# Changing a nanobody against a DUF2493 domain-containing protein, round by round

The target is a DUF2493 domain-containing protein from a Nitrospiraceae bacterium.

Target sequence: MMWYLVSGSRDFPDESLVRETIRRVVQSTDTLLHGGARGVDTWCAEEAKQCGATVLHRPARWETYGRSAGMQRNTDMLKEVVEQADPYHVFLFWDGQSRGTAHMLLMVRKRKLPHTLILPE

Starting nanobody, with residues counted straight along the chain: QVKLEESGGGLVQAGGSLRLSCAASERLSGNASMAWFRQAPGAEREFVAVIYSINGRTYYADSVKGRFTISRDNAKVTVYLQMNNLKREDTAVYFCAVRLLFRRAERPEYYDYWGQGTQVTVSS

Predicted structure:
Amino acid sequence: MMWYLVSGSRDFPDESLVRETIRRVVQSTDTLLHGGARGVDTWCAEEAKQCGATVLHRPARWETYGRSAGMQRNTDMLKEVVEQADPYHVFLFWDGQSRGTAHMLLMVRKRKLPHTLILPE
Amino acid sequence: QVKLEESGGGLVQAGGSLRLSCAASERLSGNASMAWFRQAPGAEREFVAVIYSINGRTYYADSVKGRFTISRDNAKVTVYLQMNNLKREDTAVYFCAVRLLFRRAERPEYYDYWGQGTQVTVSS
Repeated sequence: MMWYLVSGSRDFPDESLVRETIRRVVQSTDTLLHGGARGVDTWCAEEAKQCGATVLHRPARWETYGRSAGMQRNTDMLKEVVEQADPYHVFLFWDGQSRGTAHMLLMVRKRKLPHTLILPE
Repeated sequence: QVKLEESGGGLVQAGGSLRLSCAASERLSGNASMAWFRQAPGAEREFVAVIYSINGRTYYADSVKGRFTISRDNAKVTVYLQMNNLKREDTAVYFCAVRLLFRRAERPEYYDYWGQGTQVTVSS
């Protein structure tokens, strides 16, 4: 039983790589946590549902945090998975440019959390 | 520097079983995966099976599904391929491979280290 936190670039160019990764890794007994953004988050959530896994959505709170809502959501999701799950793993699908995914990558590396970075082929 | 050493190949009658082993010279990161490929004479290397280090999940080529089992020693850097109900078309050199980065498992060009191969020959 594993928790997966997924984060990725909204414009990540390889949808099939994202979906294949989730299909190959996620099992029906697992949980997938995502932020609900278009692109990677949506693709991961759809594939995890098809695998029968539990899918948890954590939207950004724009009314509370304004422009920093995405970063706050990322911080909150990491806190949740670290506190609630054993074991867990973070998947980052990054186009090399998007700032939201870069922020998540910085946090997971600074704290030495278990993660996989996936770039376009 | 990662060196891979396969063992366990040989001659076996159709319907028989064989178990291959592959030892890596060092422990691999959690993103790495170990896989088996095979190559018949005059053919390209063909994906057989992969085991994912993250969660131990396995994936197989359709041609071997239900007959072959990939597994791993949790305390060691050894991967195994149990081959049951062997057929003449399974005759090939079997290669162990390691992929350091998480990529598509079936593409041999994504694998960074390869063993020398072990011959499996299935007779009638």

Everything below, structures and outcomes alike, was computed by a model that scores the interface; nothing was measured in a lab.

## Round 1: R104→Y

The first change was in CDR3 of the nanobody. R104 sat in an acidic corner of the target, forming salt bridges with D14, E20 and E121, a hydrogen bond to S16, and packing against L17 and E20.

The change was computed to be favorable, and R104→Y was carried forward into the current lead. Y104 kept a hydrogen bond to D14, added one to the backbone of L17, and packed against S16, L17 and E20. The salt bridges were gone. A likely reason is that the aromatic ring suits a patch mixing a greasy leucine with polar groups, enough to offset the lost charge pairing.

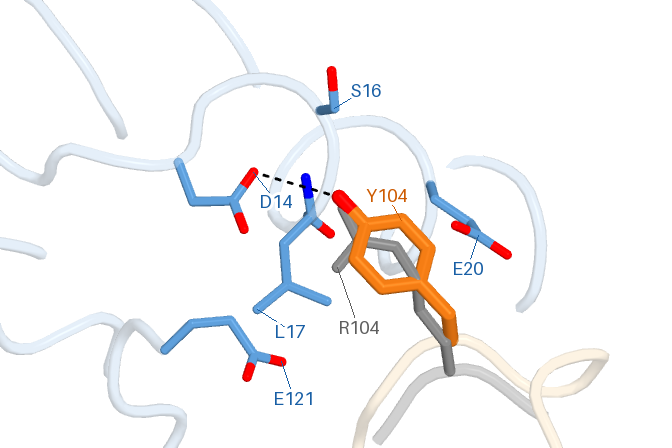
R104→Y in close-up, with the old side chain in gray, the new one in orange, and target residues D14, S16, L17, E20 and E121 in blue. Here and below, any dashes link polar atoms that lie close in one sampled model; the description keeps to bonds found in a majority of the models.

## Round 2: R103→Y

Next came the neighboring CDR3 position. In the current lead, R103 made a hydrogen bond to the backbone of the target's L119.

R103→Y heavily underperformed the lead in silico, so R103 stayed. The model did not settle on a trustworthy placement for Y103, which leaves no new contacts to interpret. One plausible inference is that tyrosine, lacking arginine's positive charge and long flexible chain, could not take over its role beside L119. An aromatic residue at 104 did not mean that one would also suit 103.

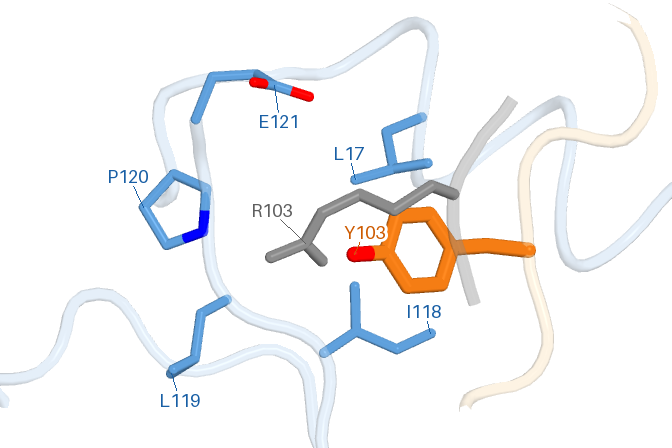
R103→Y, with the variant laid onto the earlier design's pose, near target residues L17, I118, L119, P120 and E121.

## Round 3: N31→S

This change moved to CDR1. N31 hydrogen-bonded to the target's T116 and packed against it.

Predicted binding was essentially unchanged, and the lead kept N31. S31 held on to the hydrogen bond with T116 but lost the packing, as might be expected of a smaller side chain. Elsewhere, the binder's Y59 gained a hydrogen bond to the backbone of R23, and its F102 now packed against F91. These small gains may have balanced the loss.

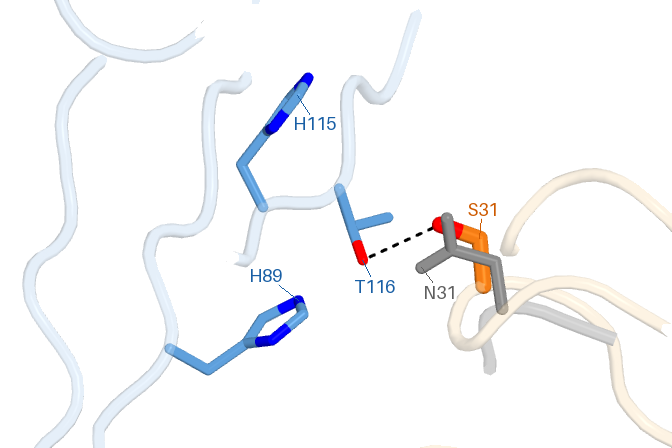
N31→S in close-up, with target residues H89, H115 and T116.

## Round 4: F102→W

F102, in CDR3, lay against a largely hydrophobic patch of the target: T21, V25, T116 and I118.

Here the modelled interaction got stronger, and F102→W joined R104→Y in the current lead. W102 kept all four packing partners, added F91, and formed a hydrogen bond to T21. The probable explanation is size plus a little polarity: tryptophan covers more greasy surface than phenylalanine, and its ring can also hydrogen-bond.

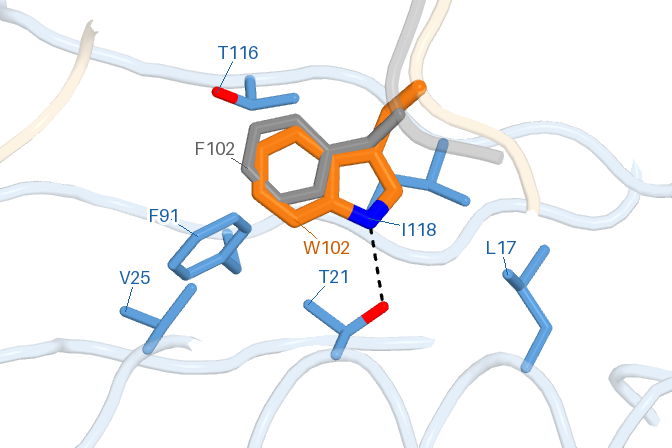
F102→W in close-up, with target residues L17, T21, V25, F91, T116 and I118.

## Round 5: S33→N

S33 is in CDR1, but it had no lasting contact with the target.

Swapping it for asparagine left the computed result about where it was, and the lead kept S33. N33 made no lasting contact either. That fits the flat outcome: one small polar residue replaced another at a spot that does not touch the target.

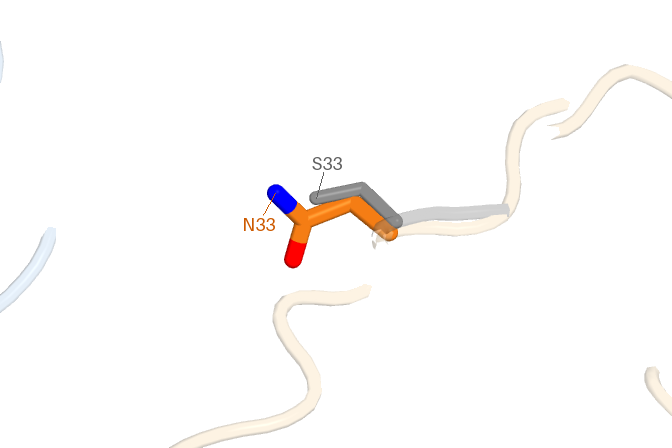
S33→N in close-up, with no target residue near enough to be drawn.

## Round 6: R103→E with Y104→K

Two adjacent CDR3 residues changed together. R103 hydrogen-bonded to the backbone of L119. Y104 hydrogen-bonded to D14 and to the backbone of L17, and packed against D14, S16, L17 and E20.

Predicted binding was drastically reduced, and neither change was kept. The model gave no dependable position for E103 or K104. Glutamate puts a negative charge near an acidic part of the target, which may have hurt. Lysine has the opposite charge to D14 and E20, yet it lacks tyrosine's ring. Because the two changes came together, the loss cannot be divided between them.

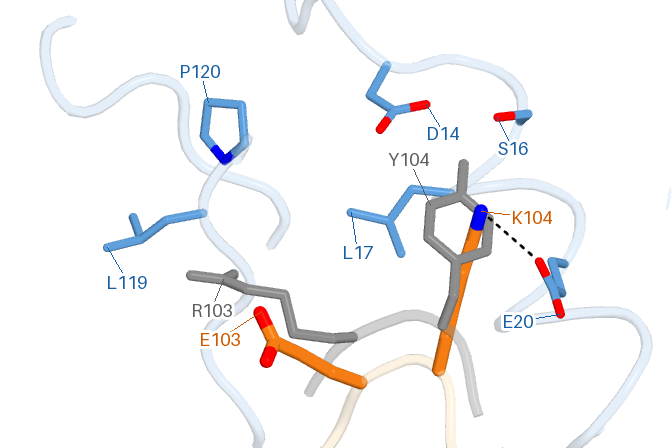
R103→E and Y104→K in close-up, with target residues D14, S16, L17, E20, L119 and P120.

## Round 7: R57→Q

R57, in CDR2, reached along a stretch of the target from R24 to Q27. It hydrogen-bonded to the backbone of R24 and V26 and packed against R24, V25 and Q27.

R57→Q underperformed the lead in silico, so the arginine stayed. Q57 touched only Q27, through a hydrogen bond and packing. Glutamine is polar but shorter, so the likely cost was reach: the contacts with R24, V25 and V26 all disappeared.

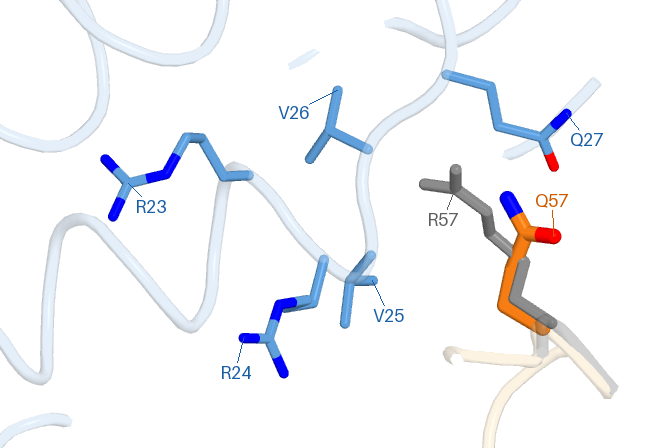
R57→Q in close-up, with target residues R23, R24, V25, V26 and Q27.

## Round 8: N31→S with I54→V

This pair brought back the serine at 31 and trimmed a CDR2 side chain. N31 hydrogen-bonded to T116 and packed against it, while I54 packed against H89 and F91.

Together the changes were computed to be favorable, and both entered the lead alongside Y104 and W102. S31 now hydrogen-bonded to T116 and to the backbone of H115, and still packed against T116. V54 kept H89 but let go of F91. One possibility is that the slimmer valine eased the fit near W102, which also packs against F91. N31→S alone had been neutral, but that was before W102 arrived, so the gain cannot be pinned on I54→V.

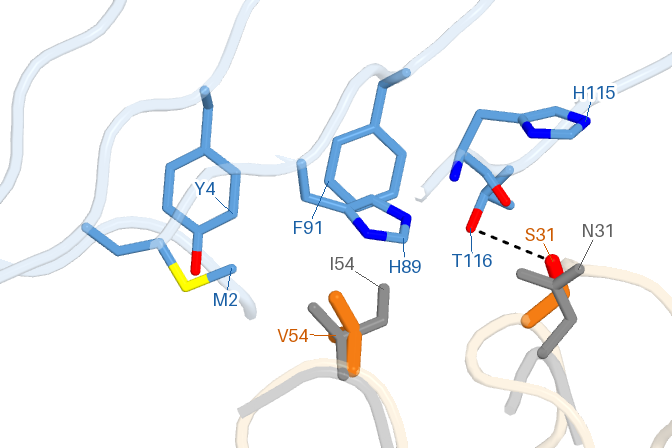
N31→S and I54→V in close-up, with target residues M2, Y4, H89, F91, H115 and T116.

## Round 9: G30→N with Y104→L

G30, in CDR1, came only marginally near T116. Y104 had its hydrogen bonds to D14 and the backbone of L17, plus packing against D14, S16, L17 and E20.

The modelled interaction got much weaker, and the lead kept G30 and Y104. N30 made only marginal contact with H89 and P114. L104 packed against L17, E20 and R24, and its own backbone hydrogen-bonded to E121, but the side-chain hydrogen bonds were lost. So were S31's hydrogen bond to T116 and W102's packing on F91, while R103 gained packing on E121. Leucine is greasy but cannot hydrogen-bond through its side chain, a plausible part of the problem, though G30→N was never tested alone.

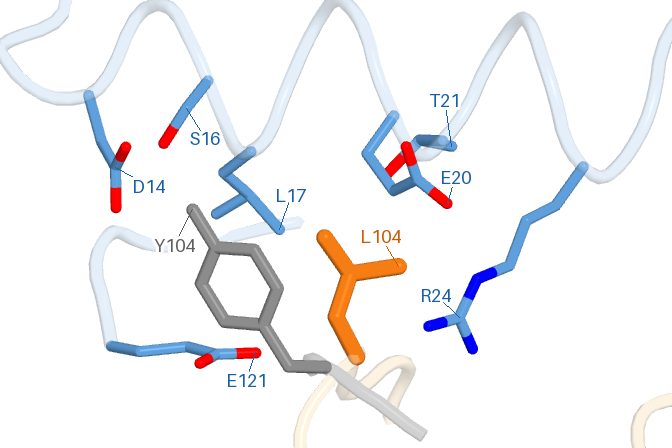
Y104→L in close-up, with target residues D14, S16, L17, E20, T21, R24 and E121.

## Round 10: S31→L with N55→M

Both residues were hydrogen-bonding. S31 bonded to T116 and to the backbone of H115, and packed against T116. N55, in CDR2, bonded to Y4 and to the backbone of V25.

The pair was computed to be strongly unfavorable, and S31 and N55 remained. Neither new side chain had a reliable modelled position. Leucine and methionine cannot replace side-chain hydrogen bonds of this kind, which probably matters here, but the round does not show which substitution did more harm.

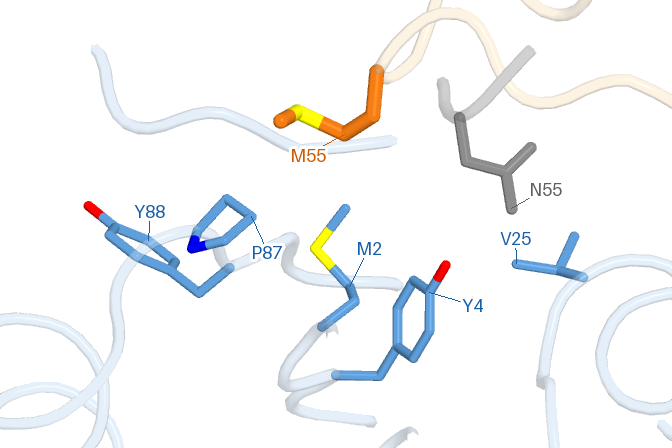
N55→M in close-up, with target residues M2, Y4, V25, P87 and Y88.

## Round 11: R57→Q

The round 7 change was repeated, now on a lead carrying S31 and V54. R57 hydrogen-bonded to the backbone of R24 and V26 and packed against R24 and Q27.

This time predicted binding was practically the same as the lead's, and R57 was retained. Q57 again hydrogen-bonded to Q27 and packed against it, with nothing else. V54 picked up packing against V25, which may have made up for some of the lost reach. Glutamine's effect therefore seems to depend on its surroundings, ranging from neutral to harmful.

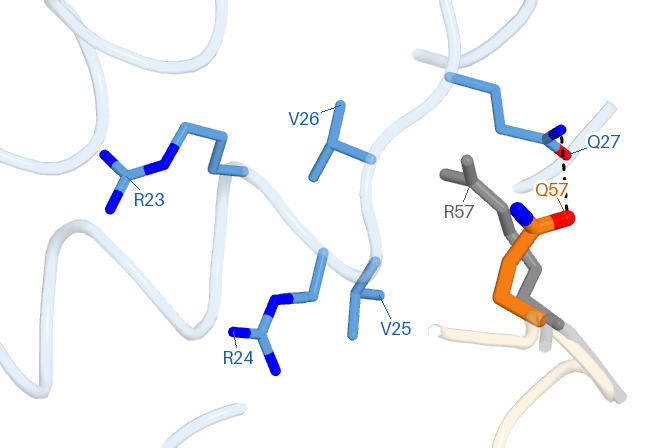
R57→Q in close-up on the updated lead, with target residues R23, R24, V25, V26 and Q27.

## Round 12: S31→E with Y59→Q

S31 still had its hydrogen bonds to T116 and the backbone of H115, along with packing on T116. Y59, in CDR2, packed against R24.

Predicted binding fell sharply, and both original residues stayed in the lead. E31 kept only the packing on T116. Q59 packed against R24 and hydrogen-bonded to it, but Y52 lost its own hydrogen bond to that arginine. A larger, charged side chain seems a poor stand-in for serine at 31, though Y59→Q may share the blame.

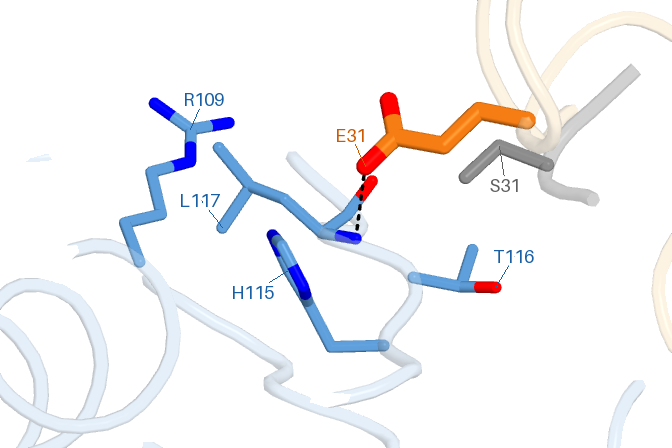
S31→E in close-up, with target residues R109, H115, T116 and L117.

## Round 13: S53→L

S53 is in CDR2, among residues that touch the target, but made no lasting contact itself.

S53→L outperformed the lead in silico and was carried forward, giving a lead with S31, L53, V54, W102 and Y104. L53 made no lasting contact with the target either, so the contacts do not explain the gain. An indirect effect on the loop is possible, but nothing here demonstrates it.

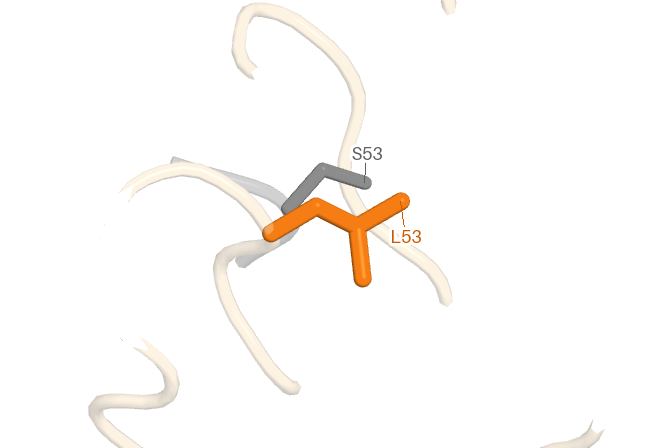
S53→L in close-up, with no target residue near enough to be drawn.

## Round 14: R57→E

R57 now packed against R24, V25 and Q27 and hydrogen-bonded to the backbone of V26.

With glutamate there, the modelled interaction was far weaker, so arginine remained. E57 had no pose worth trusting. Glutamate is shorter than arginine and carries the opposite charge. Nearby R23 and R24 might seem to welcome a negative group, but any such attraction evidently did not make up for what arginine provided.

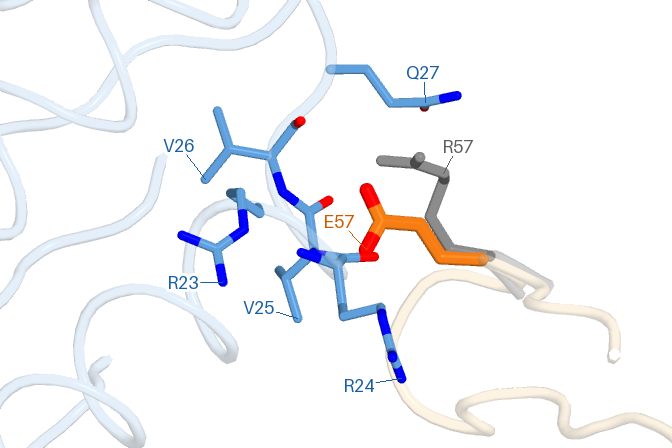
R57→E, with the variant laid onto the earlier design's pose, near target residues R23, R24, V25, V26 and Q27.

## Round 15: R57→Q with R99→Q

R57 had the same contacts as in the previous round. R99, in CDR3, had no lasting contact with the target.

The double change was computed to be very unfavorable, and neither part was kept. Neither glutamine was placed with confidence. R57→Q alone had cost less in earlier leads, which hints that losing R99, or losing both positive charges, mattered. The lead had changed since then, however, so this remains a suspicion.

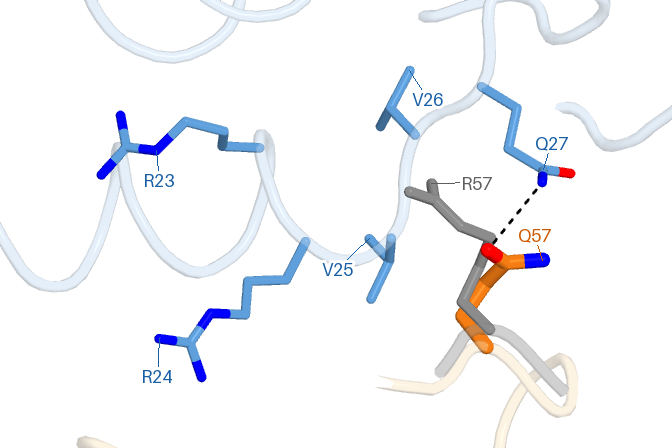
R57→Q in close-up from the double change, with target residues R23, R24, V25, V26 and Q27.

## The final design

The best design overall was the lead from round 13, carrying N31→S, S53→L, I54→V, F102→W and R104→Y. Its predicted binding was greatly improved over the starting nanobody, and its modelled interface was confident.

Final nanobody: QVKLEESGGGLVQAGGSLRLSCAASERLSGSASMAWFRQAPGAEREFVAVIYLVNGRTYYADSVKGRFTISRDNAKVTVYLQMNNLKREDTAVYFCAVRLLWRYAERPEYYDYWGQGTQVTVSS

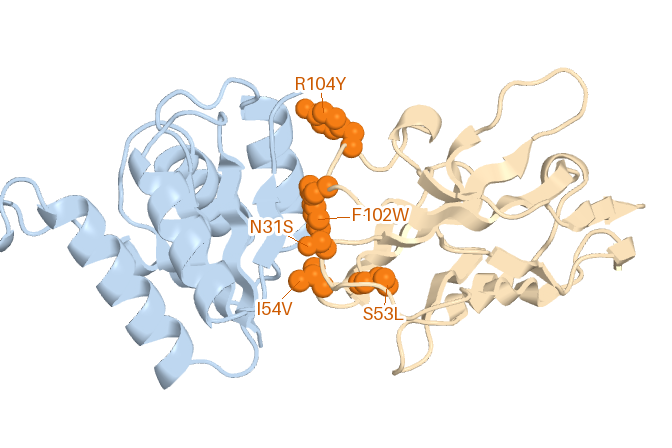
The whole final complex, with the target in pale blue, the nanobody in pale orange, and the side chains that differ from the start as orange spheres.

## What this target wants from a binder

The predictions favor a CDR3 that supplies most of the grip. Position 102 wants a large aromatic for the patch formed by T21, V25, F91, T116 and I118, with tryptophan ahead of phenylalanine. Position 104 wants tyrosine, which combines a ring with hydrogen bonding near D14, L17 and E20. Arginine was weaker there, and leucine and lysine appeared only in losing pairs. Position 103 should stay arginine, beside L119: tyrosine failed alone, and glutamate failed alongside another change.

In CDR2, position 57 favors arginine's long reach along R24 to Q27. Glutamine ranged from neutral to harmful, and glutamate was strongly unfavorable. Valine at 54 and serine at 31 arrived together in a winning pair. Position 31 appears to want a small polar residue near H115 and T116, since leucine and glutamate there both came with large losses, though always with a partner change. N55 is best left as a hydrogen-bonding residue for the same tentative reason.

Y52, E106 and Y110 also touch the target, at R24 and E121, but were never varied. Leucine at 53 helped without a visible cause, a reminder that contacts do not explain everything. The main things to avoid are negative charge at 57, and trading away hydrogen-bonding side chains for purely greasy ones where the target offers polar partners.